The target is a transcription regulator from Halobacteriales, possibly one domain of it: MSEERDPDVVFEALCSNHAREILVAAEDEPRSARSLAERCGTSLPTVYRRVNALVEQDLLEEVVRVADDGNHYTLYVSNLETIRLDVERTGFSATVRLKRDIVDRFGAFWRDLGDRPEEVGRTR

The starting binder is an antibody Fv: VH: EVQLVESGGGLVQPGGSLRLSCAASGFTFSDYAMNWVRQAPGKGLEWVGQIMSKAYGGTTHYAESVKGRFTISRDDSKNSLYLQMNSLKTEDTAVYYCAREGIYPPGVLDYWGQGTTVTVSS VL: DIVMTQTPLSLSVTPGQPASISCKSSQSDSESWFHRLINWVLQKPGQSPQRLIYEASYRFSGVPDRFSGSGSGTDFTLKISRVEAEDVGVYYCMQGLEPMTFGQGTKLEIK

Structure prediction before any mutation:
Amino acid sequence: MSEERDPDVVFEALCSNHAREILVAAEDEPRSARSLAERCGTSLPTVYRRVNALVEQDLLEEVVRVADDGNHYTLYVSNLETIRLDVERTGFSATVRLKRDIVDRFGAFWRDLGDRPEEVGRTR
Amino acid sequence: EVQLVESGGGLVQPGGSLRLSCAASGFTFSDYAMNWVRQAPGKGLEWVGQIMSKAYGGTTHYAESVKGRFTISRDDSKNSLYLQMNSLKTEDTAVYYCAREGIYPPGVLDYWGQGTTVTVSS
Amino acid sequence: DIVMTQTPLSLSVTPGQPASISCKSSQSDSESWFHRLINWVLQKPGQSPQRLIYEASYRFSGVPDRFSGSGSGTDFTLKISRVEAEDVGVYYCMQGLEPMTFGQGTKLEIK
């Protein structure tokens, strides 16, 4: 379902080249912060700032899993399907469509996490 | 079980050189960034440097106090981490620890070796 | 370099009583993300450092639940709800950005 959003908030969330790159890099599978930093050619502080902003806007999802060894793993996955921007008499309007059900999209990945935790952050 | 075993410590004169080794086992060594951390007698922990995994370019970073004098390298075929120390100073006297850096999250030193002692003394 | 400042530097605790260690960072732009890079390690007498807490608040597997970490922004805290004899040693906070830096350490003793 599409949701109406404040267009200025949408513009602000996506103004960074790194924010847009993160959304693309996390589209095909869940990724760690280090994997995002490497794939986007940026630093961990920049990645964490951008993912926090994107998660706040529901454009990116932070997924936390406890592996079989009892340790917690934090991964990020893109939740954004489309953004529609319309020019109207009163200004811009923005509509955001989010992807469905992250569990279904990456079910096999989630089942494997406990078995191979060291490989989660290495996807190219 | 993850194991890290340092070796190569000893007594050396100021201006001398020494090479430390760290033998790794119990994990896929090539997947992990590796770090050296030292501890001077009666003092706290001081990070010396890191080497990233080959997947992330094998890039090295160093503490300012050792930059230009120390070189970190790795040999993934031997599951080994190295620290070449040149132009040694008395303030380099410490126990040197090999430490593995975690992946999820990054920036965590999750396993440590037993340490090897370097004494720089005239 | 990011400076990590621990207080107190020494702590003497009666067995069964709580302990609290503070760690403050010089990092000025850290409010919503820096905690993900905050770790605590313990060095028991005569031993090498060992992992305790990652991401400021998560315990590593095998760490007793009497240990807890908290904090955000620039201020972080390690608490032990009931100190036991095996908890003696030096506790270090550290931050994981290059160059990694440690606090001065807090020596915990049983009185």
């Amino acid at each position: 379902m599409s949701e109406e959003r404040d267009p200025d908030v949408v513009f602000e969330a996506l103004c960074s080249n790194h924010a847009r790159e993160i959304l693309v890099a996390a589209e095909d599978e869940p990724r760690s912060a280090r994997s995002l930093a490497e794939r986007c050619g940026t630093s961990l502080p920049t990645v964490y700032r951008r993912v926090n902003a994107l998660v706040e806007q529901d454009l990116l999802e932070e997924v936390v899993r406890v592996a079989d060894d009892g340790n917690h793993y934090t991964l990020y996955v893109s939740n954004l399907e489309t953004i529609r921007l319309d020019v109207e008499r009163t200004g811009f309007s923005a509509t955001v469509r989010l992807k469905r059900d992250i569990v279904d999209r990456f079910g096999a990945f989630w089942r494997d996490l406990g078995d191979r935790p060291e490989e989660v952050g290495r996807t190219r | 079980e993850v194991q890290l075993v340092e070796s190569g410590g000893g007594l050396v004169q100021p201006g001398g050189s020494l090479r430390l080794s760290c033998a790794a086992s119990g994990f896929t060594f090539s997947d992990y960034a590796m770090n050296w951390v030292r501890q001077a007698p009666g003092k706290g922990l001081e990070w010396v440097g890191q080497i990233m995994s080959k997947a992330y370019g094998g890039t090295t970073h160093y503490a300012e106090s050792v930059k230009g004098r120390f070189t970190i390298s790795r040999d993934d075929s031997k599951n080994s981490l190295y620290l070449q120390m040149n132009s040694l100073k008395t303030e380099d006297t410490a126990v040197y620890y090999c430490a593995r850096e975690g992946i999820y999250p990054p920036g965590v030193l999750d396993y440590w070796g037993q340490g090897t002692t370097v004494t720089v003394s005239s | 370099d990011i400076v990590m400042t621990q207080t107190p530097l020494s702590l003497s605790v009666t067995p069964g009583q709580p302990a609290s260690i503070s760690c403050k960072s010089s990092q000025s732009d850290s409010e919503s993300w820096f905690h993900r890079l905050i770790n605590w390690v313990l060095q028991k007498p005569g031993q090498s450092p060992q992992r305790l807490i990652y991401e400021a608040s998560y315990r590593f597997s095998g760490v007793p639940d009497r240990f807890s970490g908290s904090g955000s922004g620039t201020d972080f805290t390690l608490k032990i709800s009931r100190v036991e004899a095996e908890d003696v040693g030096v506790y270090y906070c550290m931050q994981g950005l290059e160059p990694m830096t440690f606090g001065q350490g807090t020596k915990l003793e049983i009185k």

Binder residues carry H: or L: for the heavy or light chain, each numbered sequentially, while target residues have no prefix. However plausible they look, the structures and binding effects described here are computed rather than measured.

On one side of the site, target Arg34 pairs with H:Glu101 and lies against H:Met52 and H:Pro106, while H:Tyr104 covers Ser32 and Tyr73. The light chain meets a helix bearing Pro45, Tyr48, Arg49 and Asn52, as well as strands bearing Glu62, Asn71 and His72.

The first mutant has glutamate in place of H:Ile103 and aspartate in place of L:Glu31, and is computed to be strongly favorable. The isoleucine only grazes the target, whereas the glutamate hydrogen-bonds to Ser32 and forms a salt bridge with Arg34, in a shifted pose. Neither residue at L:31 makes a steady contact here, so charge pairing is the likelier explanation, though it is not tested alone. Both mutations are kept.

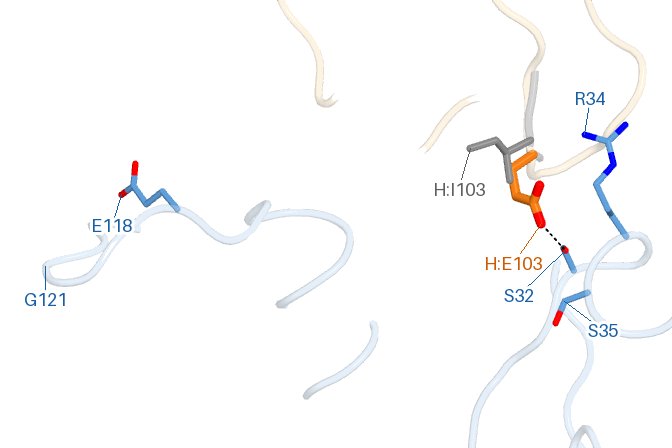
Glutamate (orange) in place of H:Ile103 (gray), with target residues including Ser32 and Arg34 in blue. Only one of the repeated predictions is pictured each time, with dashes for its possible hydrogen bonds; the discussion ignores those that don't recur across predictions.

Asparagine in place of H:Pro105, alanine in place of H:Val108 and aspartate in place of L:Ser32 are together predicted to be helpful. The contacts do not readily say why. L:Tyr54 gains packing against Asn71, but L:32 loses its hydrogen bonds to Asn52, and H:Glu103 loses its hydrogen bond and packing. H:105 merely brushes the target, and H:108 has no steady contact. This becomes the best design so far.

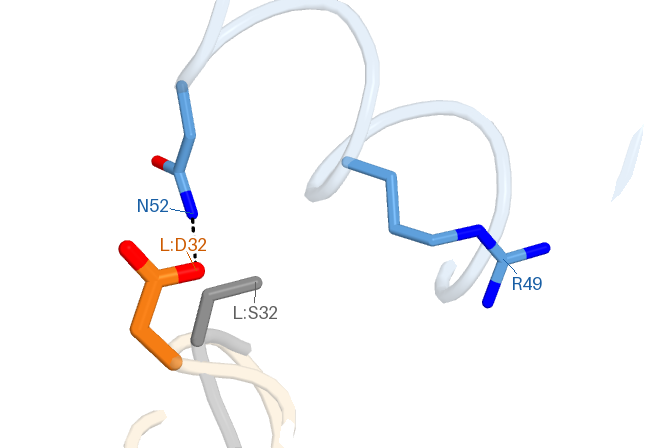
Aspartate in place of L:Ser32, with target Arg49 and Asn52.

With proline in place of L:Trp33 and phenylalanine in place of L:Tyr54, the result is computed to be strongly unfavorable. Tryptophan spans Pro45, Tyr48 and Arg49, but proline misses Pro45. Phenylalanine, lacking a hydroxyl, loses the hydrogen bond to the His72 backbone, and the pose shifts. Either mutation could be responsible, and neither is kept.

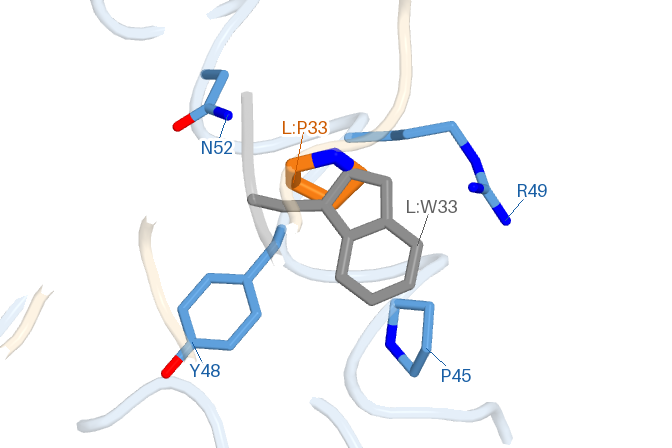
Proline in place of L:Trp33, with target Pro45, Tyr48 and Arg49.

Arginine in place of H:Met52, combined with alanine in place of H:Pro106, is predicted to be very harmful. The new arginine reaches Glu38, but it also puts a positive charge beside Arg34, where methionine offers neutral packing. Alanine falls short of Leu44. Repulsion and lost packing probably outweigh the added salt bridge.

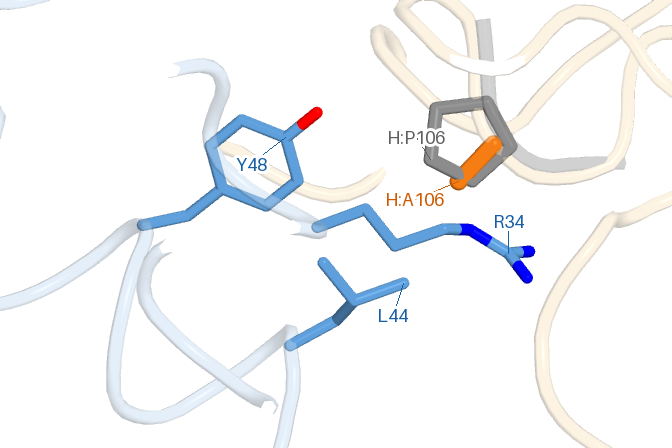
Alanine in place of H:Pro106, with target Arg34, Leu44 and Tyr48.

Isoleucine in place of H:Pro106, on its own, is predicted to be harmless. Like proline, it rests against both Arg34 and Leu44, suggesting that nonpolar contact matters more here than the ring itself. With no clear gain, proline stays.

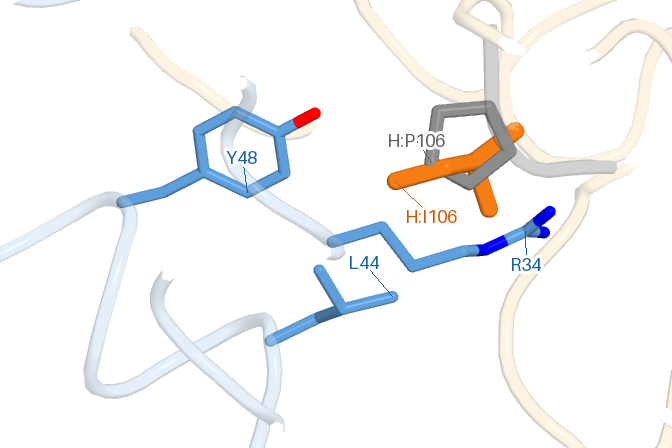
Isoleucine in place of H:Pro106, with target Arg34, Leu44 and Tyr48.

A mutant with glutamate in place of L:Asp31 and tryptophan in place of L:Tyr54 is computed to be unfavorable. In the best design so far L:Asp31 touches Arg49, which glutamate does not. Tryptophan reaches Val64 and Tyr73 but gives up the His72 backbone hydrogen bond, while L:Ser61 loses its bonds to Asp69 and Asn71. The larger ring apparently does not repay these losses.

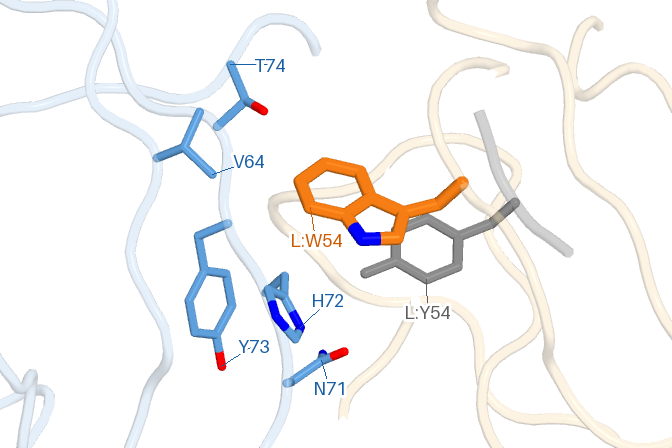
Tryptophan in place of L:Tyr54, with target Val64, Asn71, His72 and Tyr73.

Lysine in place of L:Asp32, leucine in place of L:Trp33 and isoleucine in place of L:Tyr58 are jointly predicted to be very harmful. The binder cannot be placed reliably, so its new contacts are unknown. Plausible causes are the removal of aromatic rings from the helix and His72, and a charge reversal near Arg49.

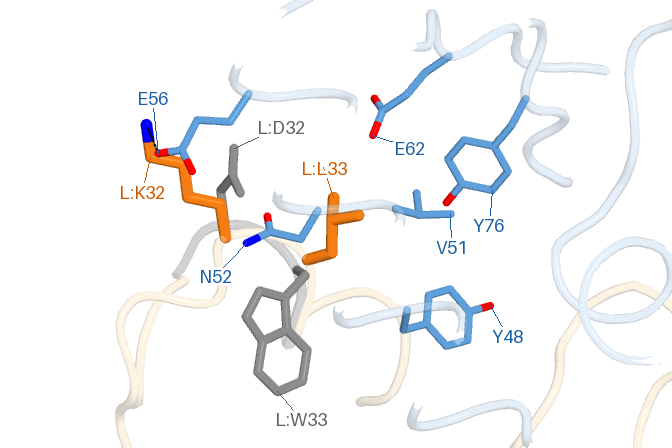
Leucine in place of L:Trp33 and lysine in place of L:Asp32, with the old binder overlaid on the new pose and target Tyr48, Asn52 and Glu62 shown.

Putting phenylalanine in place of L:Trp33 and histidine in place of L:Arg36 is computed to be unfavorable. Phenylalanine retains all of tryptophan's partners. Histidine stays against Tyr48 but trades the Glu62 salt bridge for a hydrogen bond to Asn52, and L:Tyr58 leaves His72. The shorter, mostly neutral histidine is a natural suspect, although the smaller ring at L:33 may contribute.

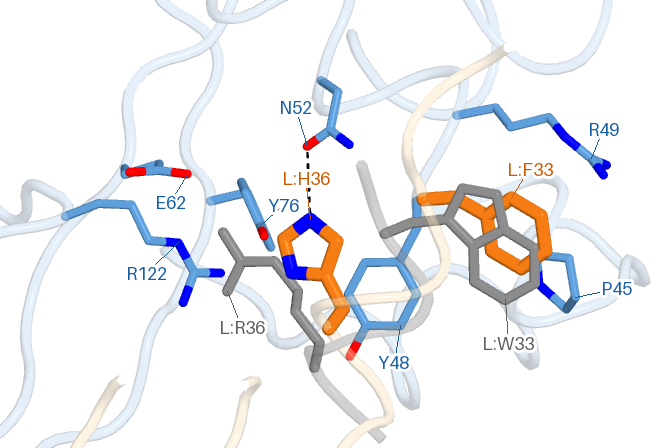
Histidine in place of L:Arg36 and phenylalanine in place of L:Trp33, with target Pro45, Tyr48, Asn52 and Glu62.

The next mutant, with arginine in place of H:Met52, histidine in place of L:Arg36 and asparagine in place of L:Tyr58, is predicted to be very harmful. Arginine again sits near Arg34, now without pairing with Glu38. The Glu62 salt bridge and the L:58 contact with His72 disappear, and in the shifted pose L:Tyr54 loses its hydrogen bond. Poorer charge matching on both chains is a reasonable reading.

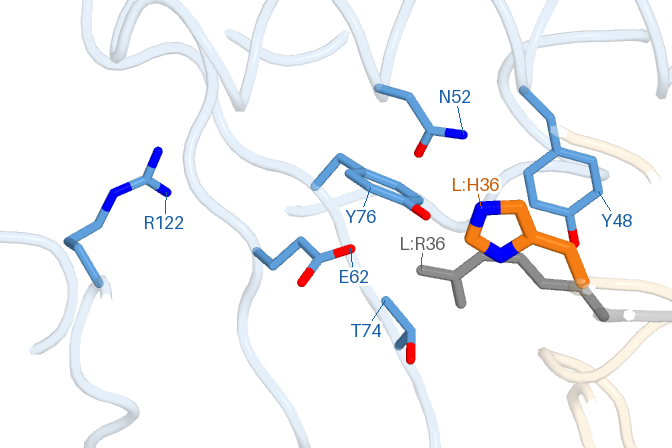
Histidine in place of L:Arg36, with target Tyr48, Asn52 and Glu62.

Serine in place of H:Tyr104, histidine in place of L:Leu37 and lysine in place of L:Glu55 are computed to be strongly unfavorable as a set. The tyrosine normally covers Ser32, Tyr73 and Leu75, the leucine meets Tyr48, and the glutamate has no steady partner. Lost packing may matter, but no dependable pose emerges to show it.

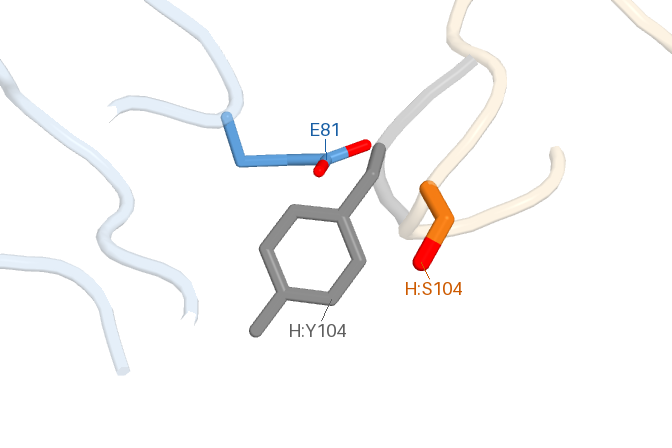
Serine in place of H:Tyr104, with the old binder overlaid on the new pose and target Glu81 shown.

For phenylalanine in place of H:Leu109 with asparagine in place of L:Tyr58, the effect is computed to be neutral. Neither residue at H:109 engages the target. Asparagine loses the His72 contact, while H:Glu103 regains its hydrogen bond to Ser32. The L:Tyr58 ring thus seems dispensable in this setting, but neither mutation is adopted.

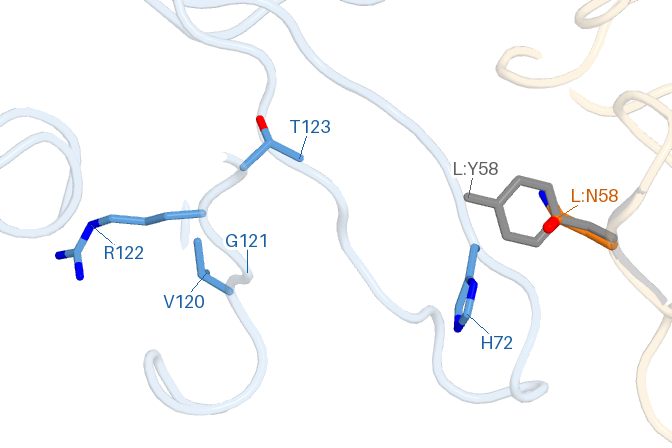
Asparagine in place of L:Tyr58, with target His72 and Val120 through Thr123.

Combining leucine in place of H:Pro106, tryptophan in place of L:Glu55 and phenylalanine in place of L:Leu97 is predicted to be very harmful. The proline ordinarily meets Arg34 and Leu44, and L:Leu97 meets Pro45. All three replacements add bulk, so crowding is possible, but the pose is too uncertain to tell.

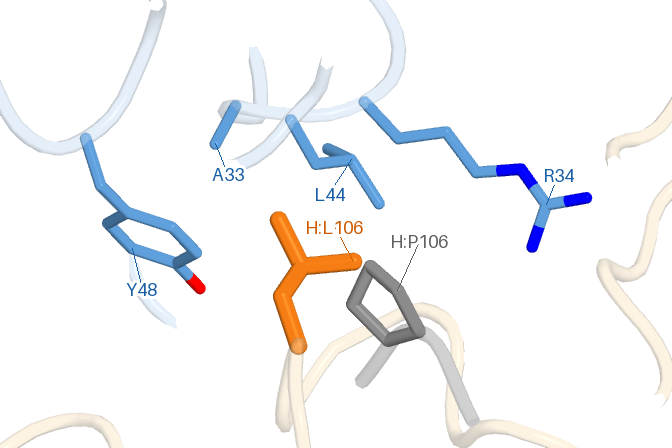
Leucine in place of H:Pro106, with target Arg34, Leu44 and Tyr48.

Glutamate in place of H:Gly107, a single mutation, is computed to be strongly unfavorable. Glycine only skims Arg34 and glutamate finds no steady partner, so the contacts leave this unexplained. The loop may need glycine's small size or backbone freedom.

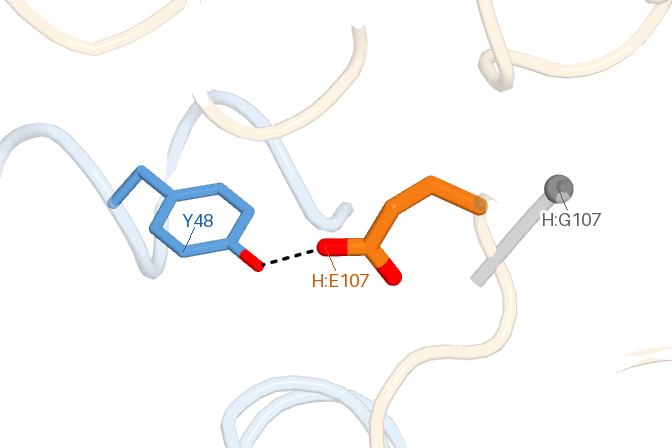
Glutamate in place of H:Gly107, with target Tyr48.

A mutant carrying glutamate in place of H:Pro106 and threonine in place of L:Arg59 is predicted to be very harmful. Yet glutamate keeps proline's partners and adds hydrogen bonds to Tyr48 and the Arg34 backbone, while L:59 remains at the fringe of Asn71. Perhaps stripping water from a carboxylate beside Leu44 costs more than those bonds return.

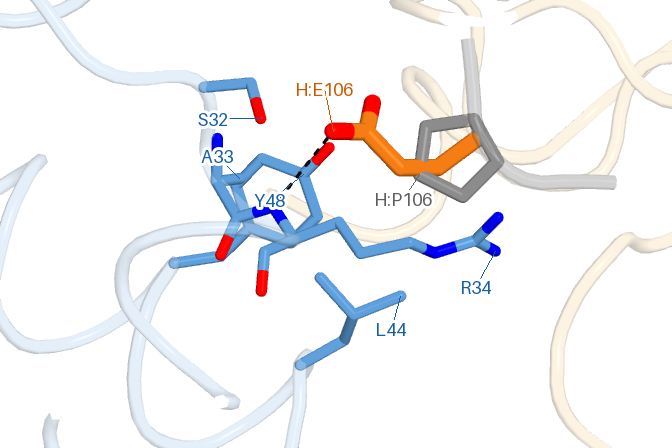
Glutamate in place of H:Pro106, with target Arg34, Leu44 and Tyr48.

Leucine in place of H:Gly102 is predicted to be helpful. Glycine hardly reaches Arg34, whereas leucine settles against Asn71. L:Phe60 now meets Asn71 too, and L:Leu97 reaches Leu44. This packing seems to outweigh the loss of the L:Ser61 hydrogen bonds and the approach of H:Asp110 to the like-charged Asp69. The mutation is carried forward.

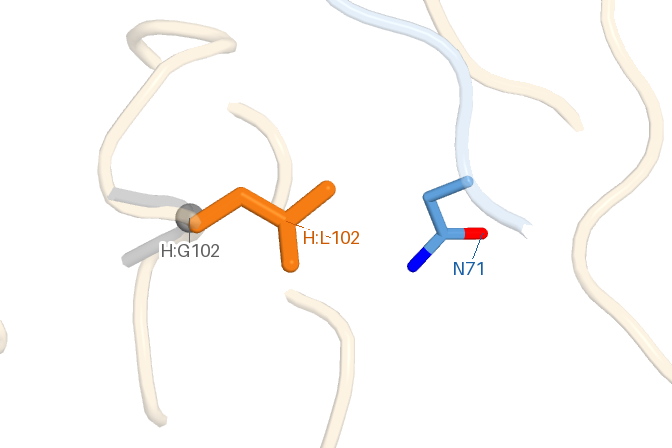
Leucine in place of H:Gly102, with target Asn71.

Together, histidine in place of H:Tyr104, tyrosine in place of L:Trp33 and alanine in place of L:Leu97 are computed to be unfavorable. Tyrosine preserves the helix contacts, but histidine no longer reaches Leu75 and alanine misses Leu44. Reduced hydrophobic coverage is the likely cost, though it cannot be assigned to one mutation.

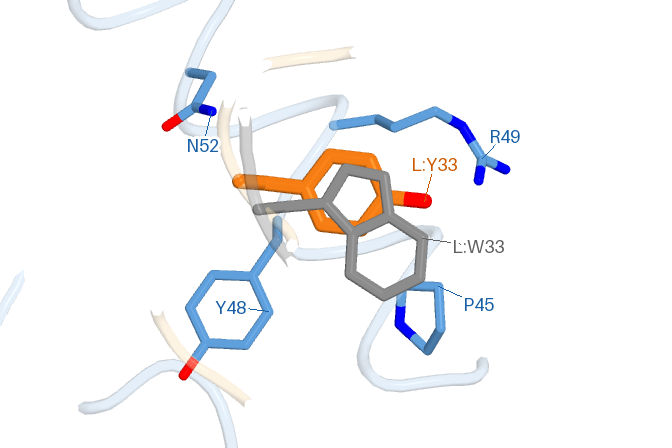
Tyrosine in place of L:Trp33, with target Pro45, Tyr48 and Arg49.

The overall best design, computed to be far more favorable than the start, carries H:Leu102, H:Glu103, H:Asn105, H:Ala108, L:Asp31 and L:Asp32: VH: EVQLVESGGGLVQPGGSLRLSCAASGFTFSDYAMNWVRQAPGKGLEWVGQIMSKAYGGTTHYAESVKGRFTISRDDSKNSLYLQMNSLKTEDTAVYYCARELEYNPGALDYWGQGTTVTVSS VL: DIVMTQTPLSLSVTPGQPASISCKSSQSDSDDWFHRLINWVLQKPGQSPQRLIYEASYRFSGVPDRFSGSGSGTDFTLKISRVEAEDVGVYYCMQGLEPMTFGQGTKLEIK

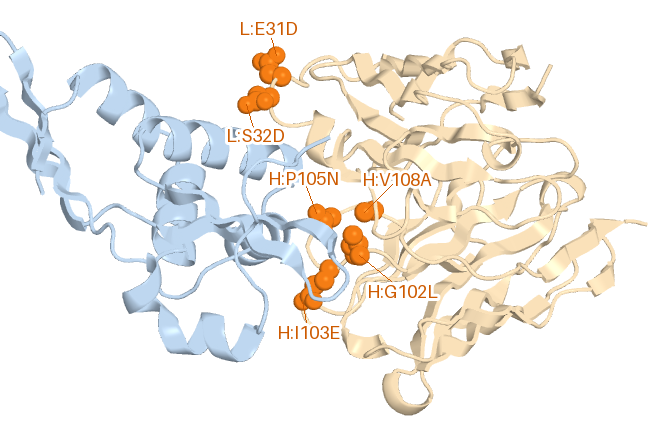
The final complex, with the target pale blue, the binder pale orange and side chains that differ from the start as orange spheres.

Around Arg34, the predictions favor a well-placed acid and neutral packing: H:Glu101 supplies the salt bridge, supported by H:Met52, H:Tyr56 and proline or isoleucine at H:106. H:Glu103 arrives with the large predicted gain, although its contacts are not prominent in the final model. In the same loop, they favor leucine at H:102 against Asn71, tyrosine at H:104 across Ser32, Tyr73 and Leu75, and glycine at H:107.

On the light chain, they favor a broad aromatic at L:33 over the helix, arginine at L:36 for Glu62, leucines at L:37 and L:97, and tyrosine at L:54 to bond with the His72 backbone. They argue against glutamate at H:107 and, less firmly because the mutations come in combinations, against positive charge beside Arg34, an acid at H:106, and smaller side chains at H:104 and L:33.